Mutating a minibinder against a Staphylococcus cytosolic protein

The target is a cytosolic protein from Staphylococcus, or possibly one domain of it.

Target sequence: MKNNQLKEFYDVLQLLKQFGYVSYMKNPLDHLELIEQEIHELRDFHLISNQTFIEAKLLINQRRMELK

Starting binder: SPFPDSNLSAIQKALIEFAADQAIRAIIAKDPSQKGRLDELRRKIKRGEISIEGIVAEIESVGEESPAVSDLVDQFLRRAEEIAAQ

The two are predicted to dock like this:
């Protein structure tokens, strides 16, 4: 069993792509909101661990601060 | 049905439930008349009140009732079979 450690924001995008998410939005903050919603969905369906969920949320928040 | 619960691991069930939820959203967007029955199906999935066999049967029934969404139903069925074969 591999640990799915997320180290940077790109890893969050790759995780979502692994599960078939291919969404894109021109507005980067709107895109982040969609990404966050998608991460919550993976957690709700028990497809990612709580650790992976927390790591993703931190990286999303870091990216959000970079865009403000 | 090729999807009896006794043949599926916990991760396979989670993946099929996820695939079903995504298919349900796409079906509702294309044929809103199916929204009522599919919203009820989504609630049952979240509550653990329906088997994988039941989920598959309900989505198959939607495709029989609504030809407009039959491709979306077929896509789900192929994906579910792929997951079950893992």
């Amino acid at each position: 069993m591999k640990n799915n450690q997320l180290k940077e924001f790109y890893d969050v995008l790759q995780l979502l792509k692994q599960f078939g998410y291919v969404s894109y939005m021109k507005n980067p903050l709107d895109h982040l909101e969609l990404i966050e919603q998608e991460i919550h969905e993976l957690r709700d369906f028990h497809l990612i661990s709580n650790q992976t969920f927390i790591e993703a949320k931190l990286l999303i928040n870091q990216r959000r601060m970079e865009l403000k | 049905s090729p999807f009896p619960d006794s043949n599926l691991s916990a991760i396979q069930k989670a993946l099929i439930e996820f695939a079903a939820d995504q298919a349900i959203r796409a079906i509702i967007a294309k044929d809103p008349s199916q929204k009522g029955r599919l919203d009820e199906l989504r609630r049952k999935i979240k509550r653990g009140e329906i088997s994988i066999e039941g989920i598959v049967a309900e989505i198959e029934s939607v495709g029989e009732e609504s030809p407009a969404v039959s491709d979306l139903v077929d896509q789900f069925l192929r994906r579910a079979e792929e997951i079950a074969a893992q």

All structures and binding effects here are computed rather than measured, so they may be mistaken.

Design 1. The double mutation p.Phe18Leu/p.Arg25Met, in the binder's first helix, is predicted to be harmful. In the parent, binder Phe18 lies against target Tyr21, Leu42, Phe45 and Leu47, and binder Arg25 forms a salt bridge with target Glu41. The mutant cannot be placed reliably on the target. Leucine offers less hydrophobic surface and methionine has no charge, so either mutation could be responsible.

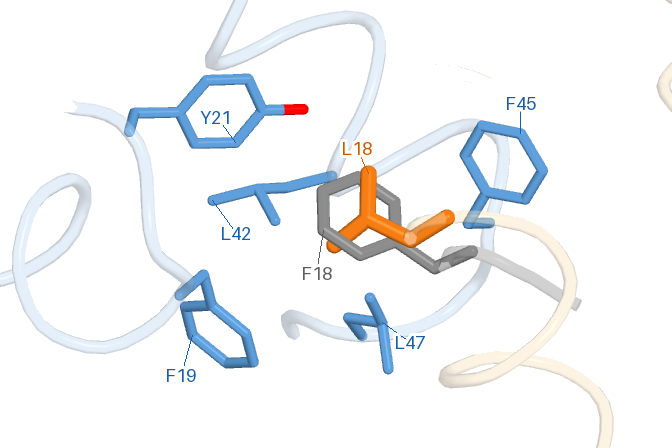
Binder p.Phe18Leu, with the old side chain in gray, the new one in orange, and target Phe19, Tyr21, Leu42, Phe45 and Leu47 in blue. Dashes in these pictures mark polar contacts in a single prediction; a bond that most other predictions lack is treated as absent in the text.

Design 2. With p.Phe18Gln/p.Asp21Asn, the binder scores below the parent. Binder Asp21, about a helical turn from Phe18, originally rests against target Phe45, and asparagine keeps its shape while removing its charge. No dependable complex emerges. Putting polar glutamine where a phenyl ring meets a hydrophobic patch is a plausible cost, although the two mutations are not separated.

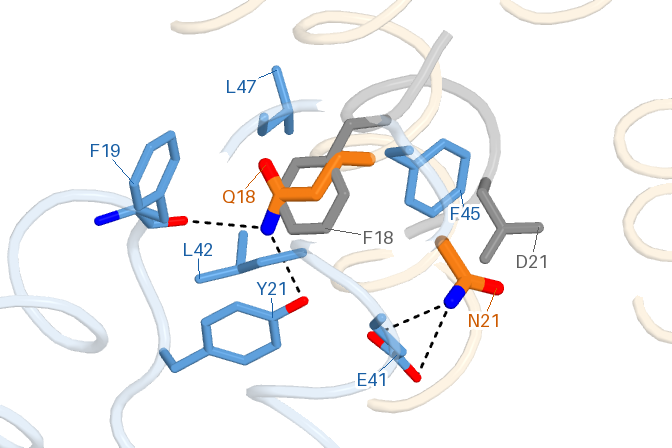
Binder p.Phe18Gln/p.Asp21Asn with target Phe19, Tyr21, Glu41, Leu42, Phe45 and Leu47.

Design 3. The charge reversal p.Glu17Lys, also in the first helix, gives a predicted loss. The parent's glutamate leans on target Phe45 and has no salt bridge with the target to lose. The lysine variant's binding mode is uncertain, so the contacts leave this result unexplained.

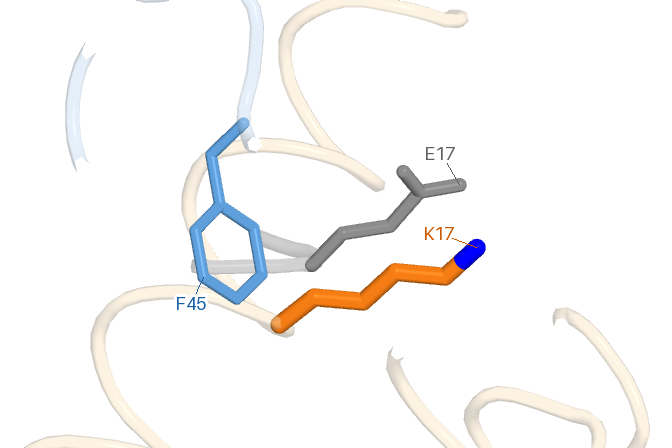
Binder p.Glu17Lys beside target Phe45.

Design 4. In the binder's second helix, p.Lys46Phe scores below the parent. Lys46 has no consistent contact with the target, and the mutant has no trustworthy docked position. The exchange may simply replace a well-solvated charge with an exposed aromatic ring. The starting sequence remains the parent.

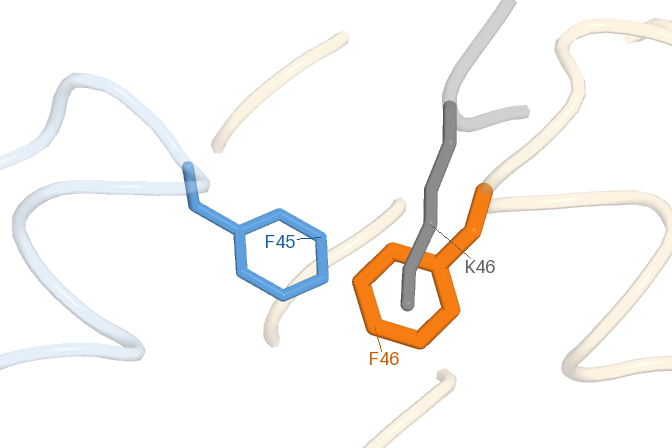
Binder p.Lys46Phe, shown with target Phe45.

Design 5. Early in the first helix, p.Ile11Tyr is predicted to be helpful. Binder Ile11 only grazes target Leu47, whereas tyrosine settles against it and also reaches target Lys2. The longer, flat side chain probably covers an edge of the hydrophobic patch that isoleucine can hardly reach, while its hydroxyl tolerates water. This design becomes the parent.

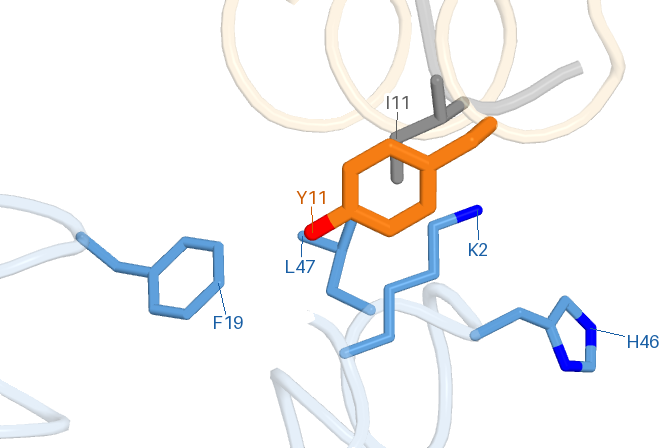
Binder p.Ile11Tyr with target Lys2, Phe19, His46 and Leu47.

Design 6. The pair p.Phe18Tyr/p.Arg25Met produces a large predicted loss. In the current parent, binder Phe18 sits among target Phe19, Tyr21, Leu42, Phe45 and Leu47, and binder Arg25 still pairs with target Glu41. There is no reliable mutant complex to inspect. Methionine cannot keep the salt bridge, and tyrosine may bring a hydroxyl into mostly nonpolar surroundings, but their shares of the loss are unknown.

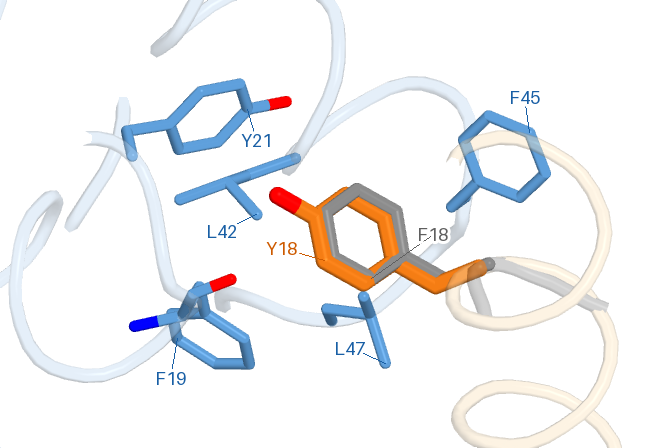
Binder p.Phe18Tyr, superimposed on the parent's pose, with target Phe19, Tyr21, Leu42, Phe45 and Leu47.

Design 7. Repeated in the parent carrying Tyr11, p.Lys46Phe is predicted to be harmful. Binder Lys46 again lacks a steady partner on the target, and the phenylalanine variant's placement is again unresolved. The contacts offer no explanation, and the lysine stays.

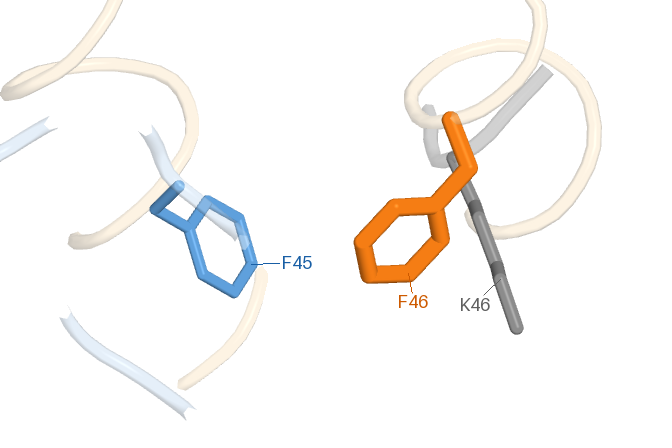
Binder p.Lys46Phe in the Tyr11 background, with target Phe45.

Design 8. The combination p.Ala14Gly/p.Asp21Val, both in the first helix, scores far above the parent. Binder position 14 only brushes target Phe45 and Leu47 with either residue, and binder Val21 lies against target Phe45 as aspartate does. Nearby, binder Phe18 gains contact with target Glu41, while binder Gln22 now meets target Tyr21 and hydrogen bonds to target Glu41. Valine plausibly suits the aromatic ring better, and removing a negative charge may ease the approach to Glu41. Glycine could also let the helix sit closer, so neither mutation gets sole credit. Both are carried forward.

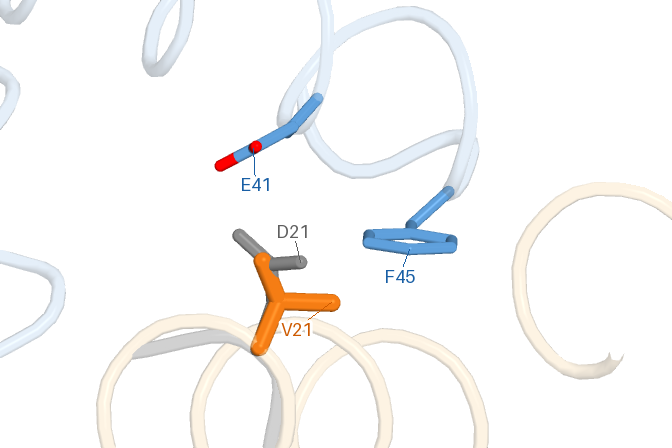
Binder p.Asp21Val, with the old binder superimposed on the new pose, beside target Glu41 and Phe45.

Design 9. Applied to this parent, p.Glu17Lys gives a predicted gain. Lysine rests on target Phe45 just as glutamate does, and binder Arg25 loses its packing against target Gln37, so the contacts do not account for the improvement. A more positive binder may suit a site that includes target Glu38, Glu41 and Asp44. Since the same mutation scores below its parent in design 3, any such benefit seems to depend on the surrounding residues. Lys17 is kept.

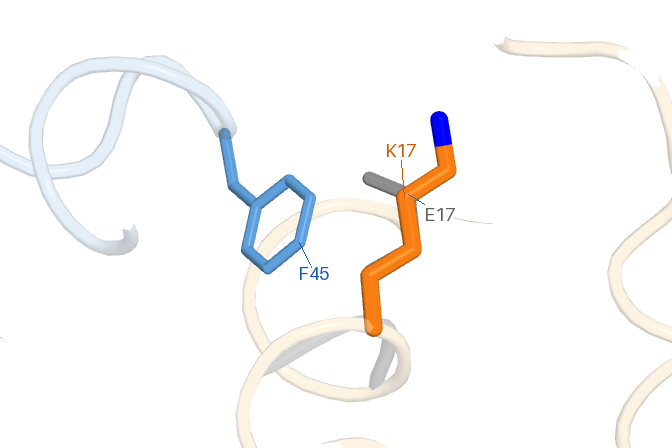
Binder p.Glu17Lys in the Tyr11, Gly14 and Val21 background, with target Phe45.

Design 10. The single mutation p.Arg25His is predicted to be very harmful. The parent's Arg25 lies along target Leu34, hydrogen bonds to target Gln37 and forms the salt bridge with target Glu41. Histidine makes only glancing contact with target Gln37, Glu38 and Glu41, and binder Gln22 comes away from target Tyr21. Being shorter and mostly neutral, histidine probably lacks both the reach and the charge for this site. The parent is unchanged.

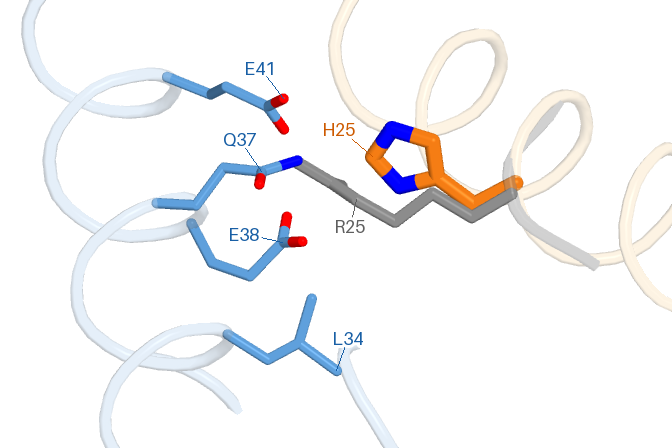
Binder p.Arg25His with target Leu34, Gln37, Glu38 and Glu41.

Design 11. A binder carrying p.Tyr11Asp/p.Gln22Phe in its first helix scores far below the parent. Aspartate at position 11 hardly reaches target Leu47, which tyrosine covers. Phenylalanine at position 22 keeps glutamine's contact with target Tyr21 but drops the one with target Glu38. A new salt bridge between binder Lys46 and target Asp44 does not compensate. Both mutations look mismatched, with a short acid facing a leucine and a nonpolar ring replacing an amide near a glutamate, and either could dominate.

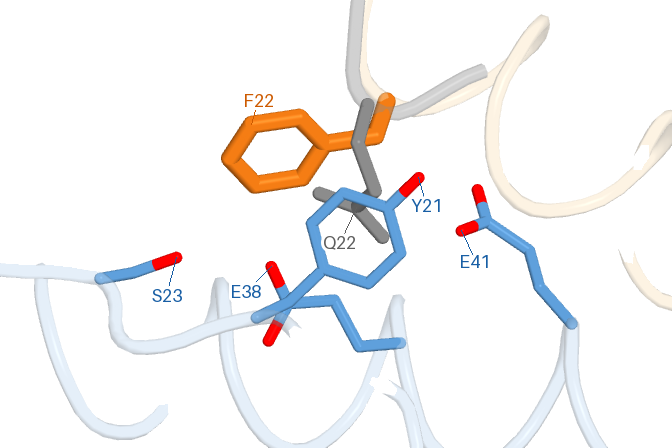
Binder p.Gln22Phe with target Tyr21, Ser23, Glu38 and Glu41.

Design 12. Introducing p.Phe18Tyr/p.Val21Trp leads to a large predicted loss. Binder Tyr18 keeps phenylalanine's hydrophobic neighbors and hydrogen bonds to target Glu38. Binder Trp21 keeps valine's contacts with target Glu41 and Phe45 and adds a hydrogen bond to that glutamate. Binder Arg25 and Lys46 even gain salt bridges with target Glu38 and Asp44, respectively. However, binder Gln22 loses target Tyr21, and binder Arg25 loses target Leu34. The extra bulk may disturb the fit, and new polar bonds often do little more than repay the cost of shedding water. Neither mutation is kept.

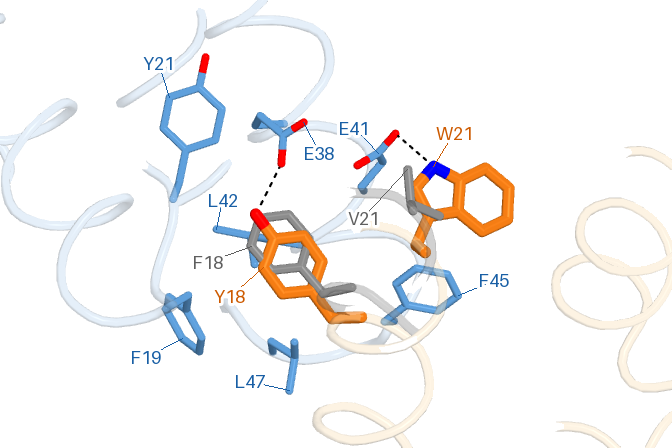
Binder p.Phe18Tyr/p.Val21Trp with target Phe19, Tyr21, Glu38, Glu41, Leu42, Phe45 and Leu47.

Design 13. Together, p.Phe18Trp/p.Arg25Lys are predicted to be strongly harmful. Tryptophan occupies much the same patch as phenylalanine, gaining target Tyr21 and losing target Glu38. Lysine forms salt bridges with target Glu38 and Glu41 but gives up arginine's contacts with target Leu34 and Gln37. Binder Arg42 also pairs with target Glu41, while binder Val21 separates from that glutamate and binder Gln22 from target Tyr21. The helix may be seated less snugly, though this design cannot show which mutation is responsible.

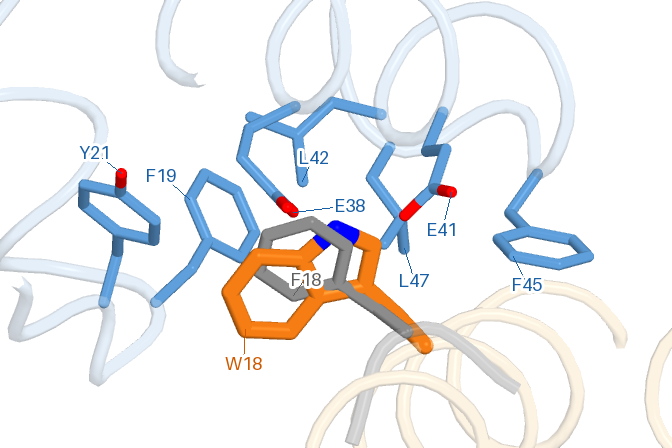
Binder p.Phe18Trp with target Phe19, Tyr21, Glu38, Glu41, Leu42, Phe45 and Leu47.

Design 14. The mutations p.Gly14Ser/p.Lys17Gln score below the parent. Where glycine only skims target Phe45 and Leu47, serine presses against both and hydrogen bonds to the backbone of Phe45. Glutamine keeps lysine's contact with that same residue, and binder Phe18 loses target Glu38. Serine might hold the helix slightly away from the target, or the missing positive charge might matter in this background. Gly14 and Lys17 remain.

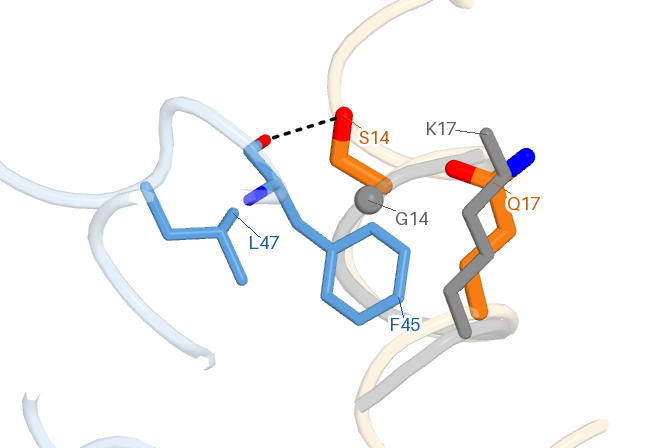
Binder p.Gly14Ser/p.Lys17Gln with target Phe45 and Leu47.

Design 15. On its own, p.Arg25Lys scores far below the parent. Lysine again bridges to target Glu38 and Glu41, without arginine's packing against target Leu34 or its hydrogen bond to target Gln37. Binder Phe18, Val21 and Gln22 also lose touch with target Glu38, Glu41 and Tyr21, respectively. Positive charge alone appears insufficient here, and arginine's length and broad guanidinium group probably help position the helix. Because lysine by itself causes a large predicted loss, design 13 says little about tryptophan at position 18.

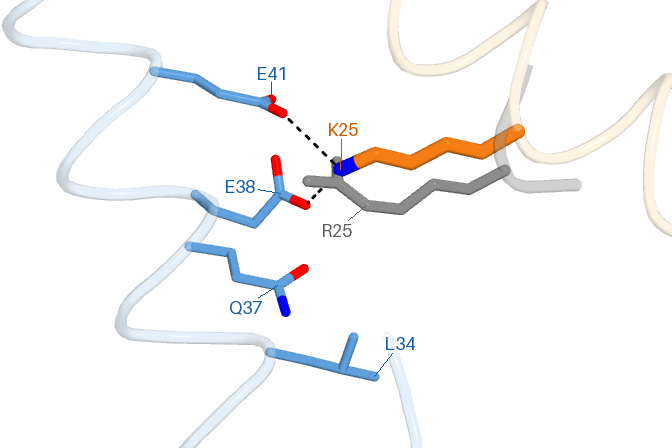
Binder p.Arg25Lys with target Leu34, Gln37, Glu38 and Glu41.

Design 16. For p.Lys17Pro/p.Val21Ser, the result is a large predicted loss. Proline still touches target Phe45, as lysine does. Serine hydrogen bonds to target Glu41 but lacks valine's packing against target Glu41 and Phe45. Proline has no backbone amide hydrogen and tends to disrupt a helix, while serine offers little nonpolar surface, so both are plausible causes.

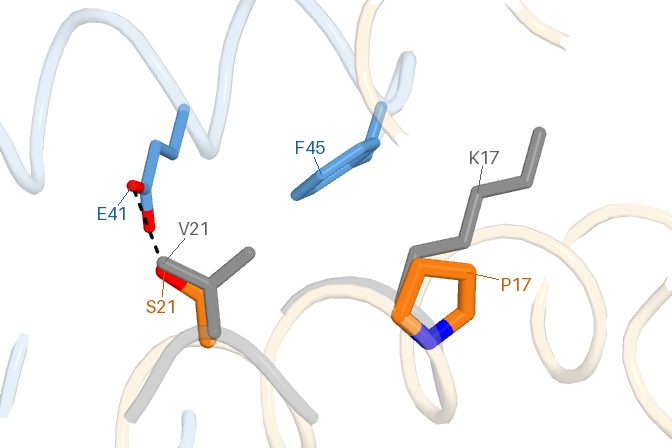
Binder p.Lys17Pro/p.Val21Ser with target Glu41 and Phe45.

The best binder overall is design 9, which carries p.Ile11Tyr/p.Ala14Gly/p.Glu17Lys/p.Asp21Val. It scores far above the starting sequence, and its interface is predicted with confidence.

Final binder: SPFPDSNLSAYQKGLIKFAAVQAIRAIIAKDPSQKGRLDELRRKIKRGEISIEGIVAEIESVGEESPAVSDLVDQFLRRAEEIAAQ

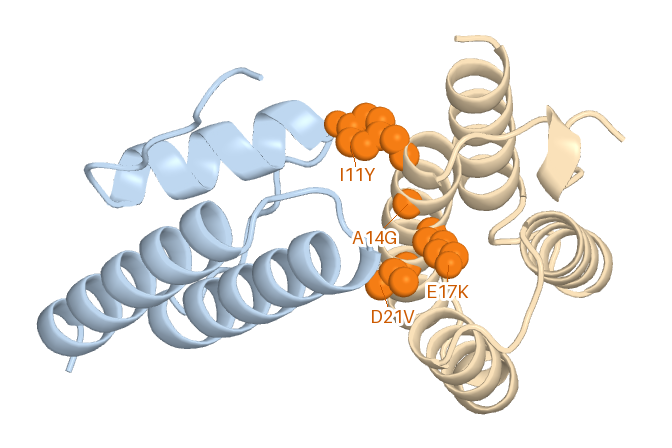
The final complex, with the target in pale blue, the binder in pale orange, and side chains that differ from the start as orange spheres.

The predictions favor a helix that covers the hydrophobic patch formed by target Phe19, Leu42, Phe45 and Leu47. Binder Phe18 supplies the central ring, Leu15 lies against target Phe19 and Leu47, and an aromatic Tyr11 extends the cover over Leu47. Target Phe45 is also flanked by the binder's compact, nonpolar Val21, its Lys17, and Ile45 from the second helix. Gly14 and Val21 are favored as a pair, and Lys17 is favored only in the background containing them and Tyr11.

On the polar side of the site, the predictions favor arginine at binder position 25, where it reaches target Leu34, Gln37 and Glu41 together. The binder's polar Gln22 lies against target Tyr21 and Glu38, and the backbone of binder Ala19 hydrogen bonds to that tyrosine.

The clearest things to avoid are lysine or histidine at binder position 25 and phenylalanine at 46. Paired mutations argue less directly against replacing Phe18, and against aspartate at 11, proline at 17, tryptophan or serine at 21, and phenylalanine at 22. Extra hydrogen bonds and salt bridges do not improve predicted binding in the designs that give up existing packing to make them.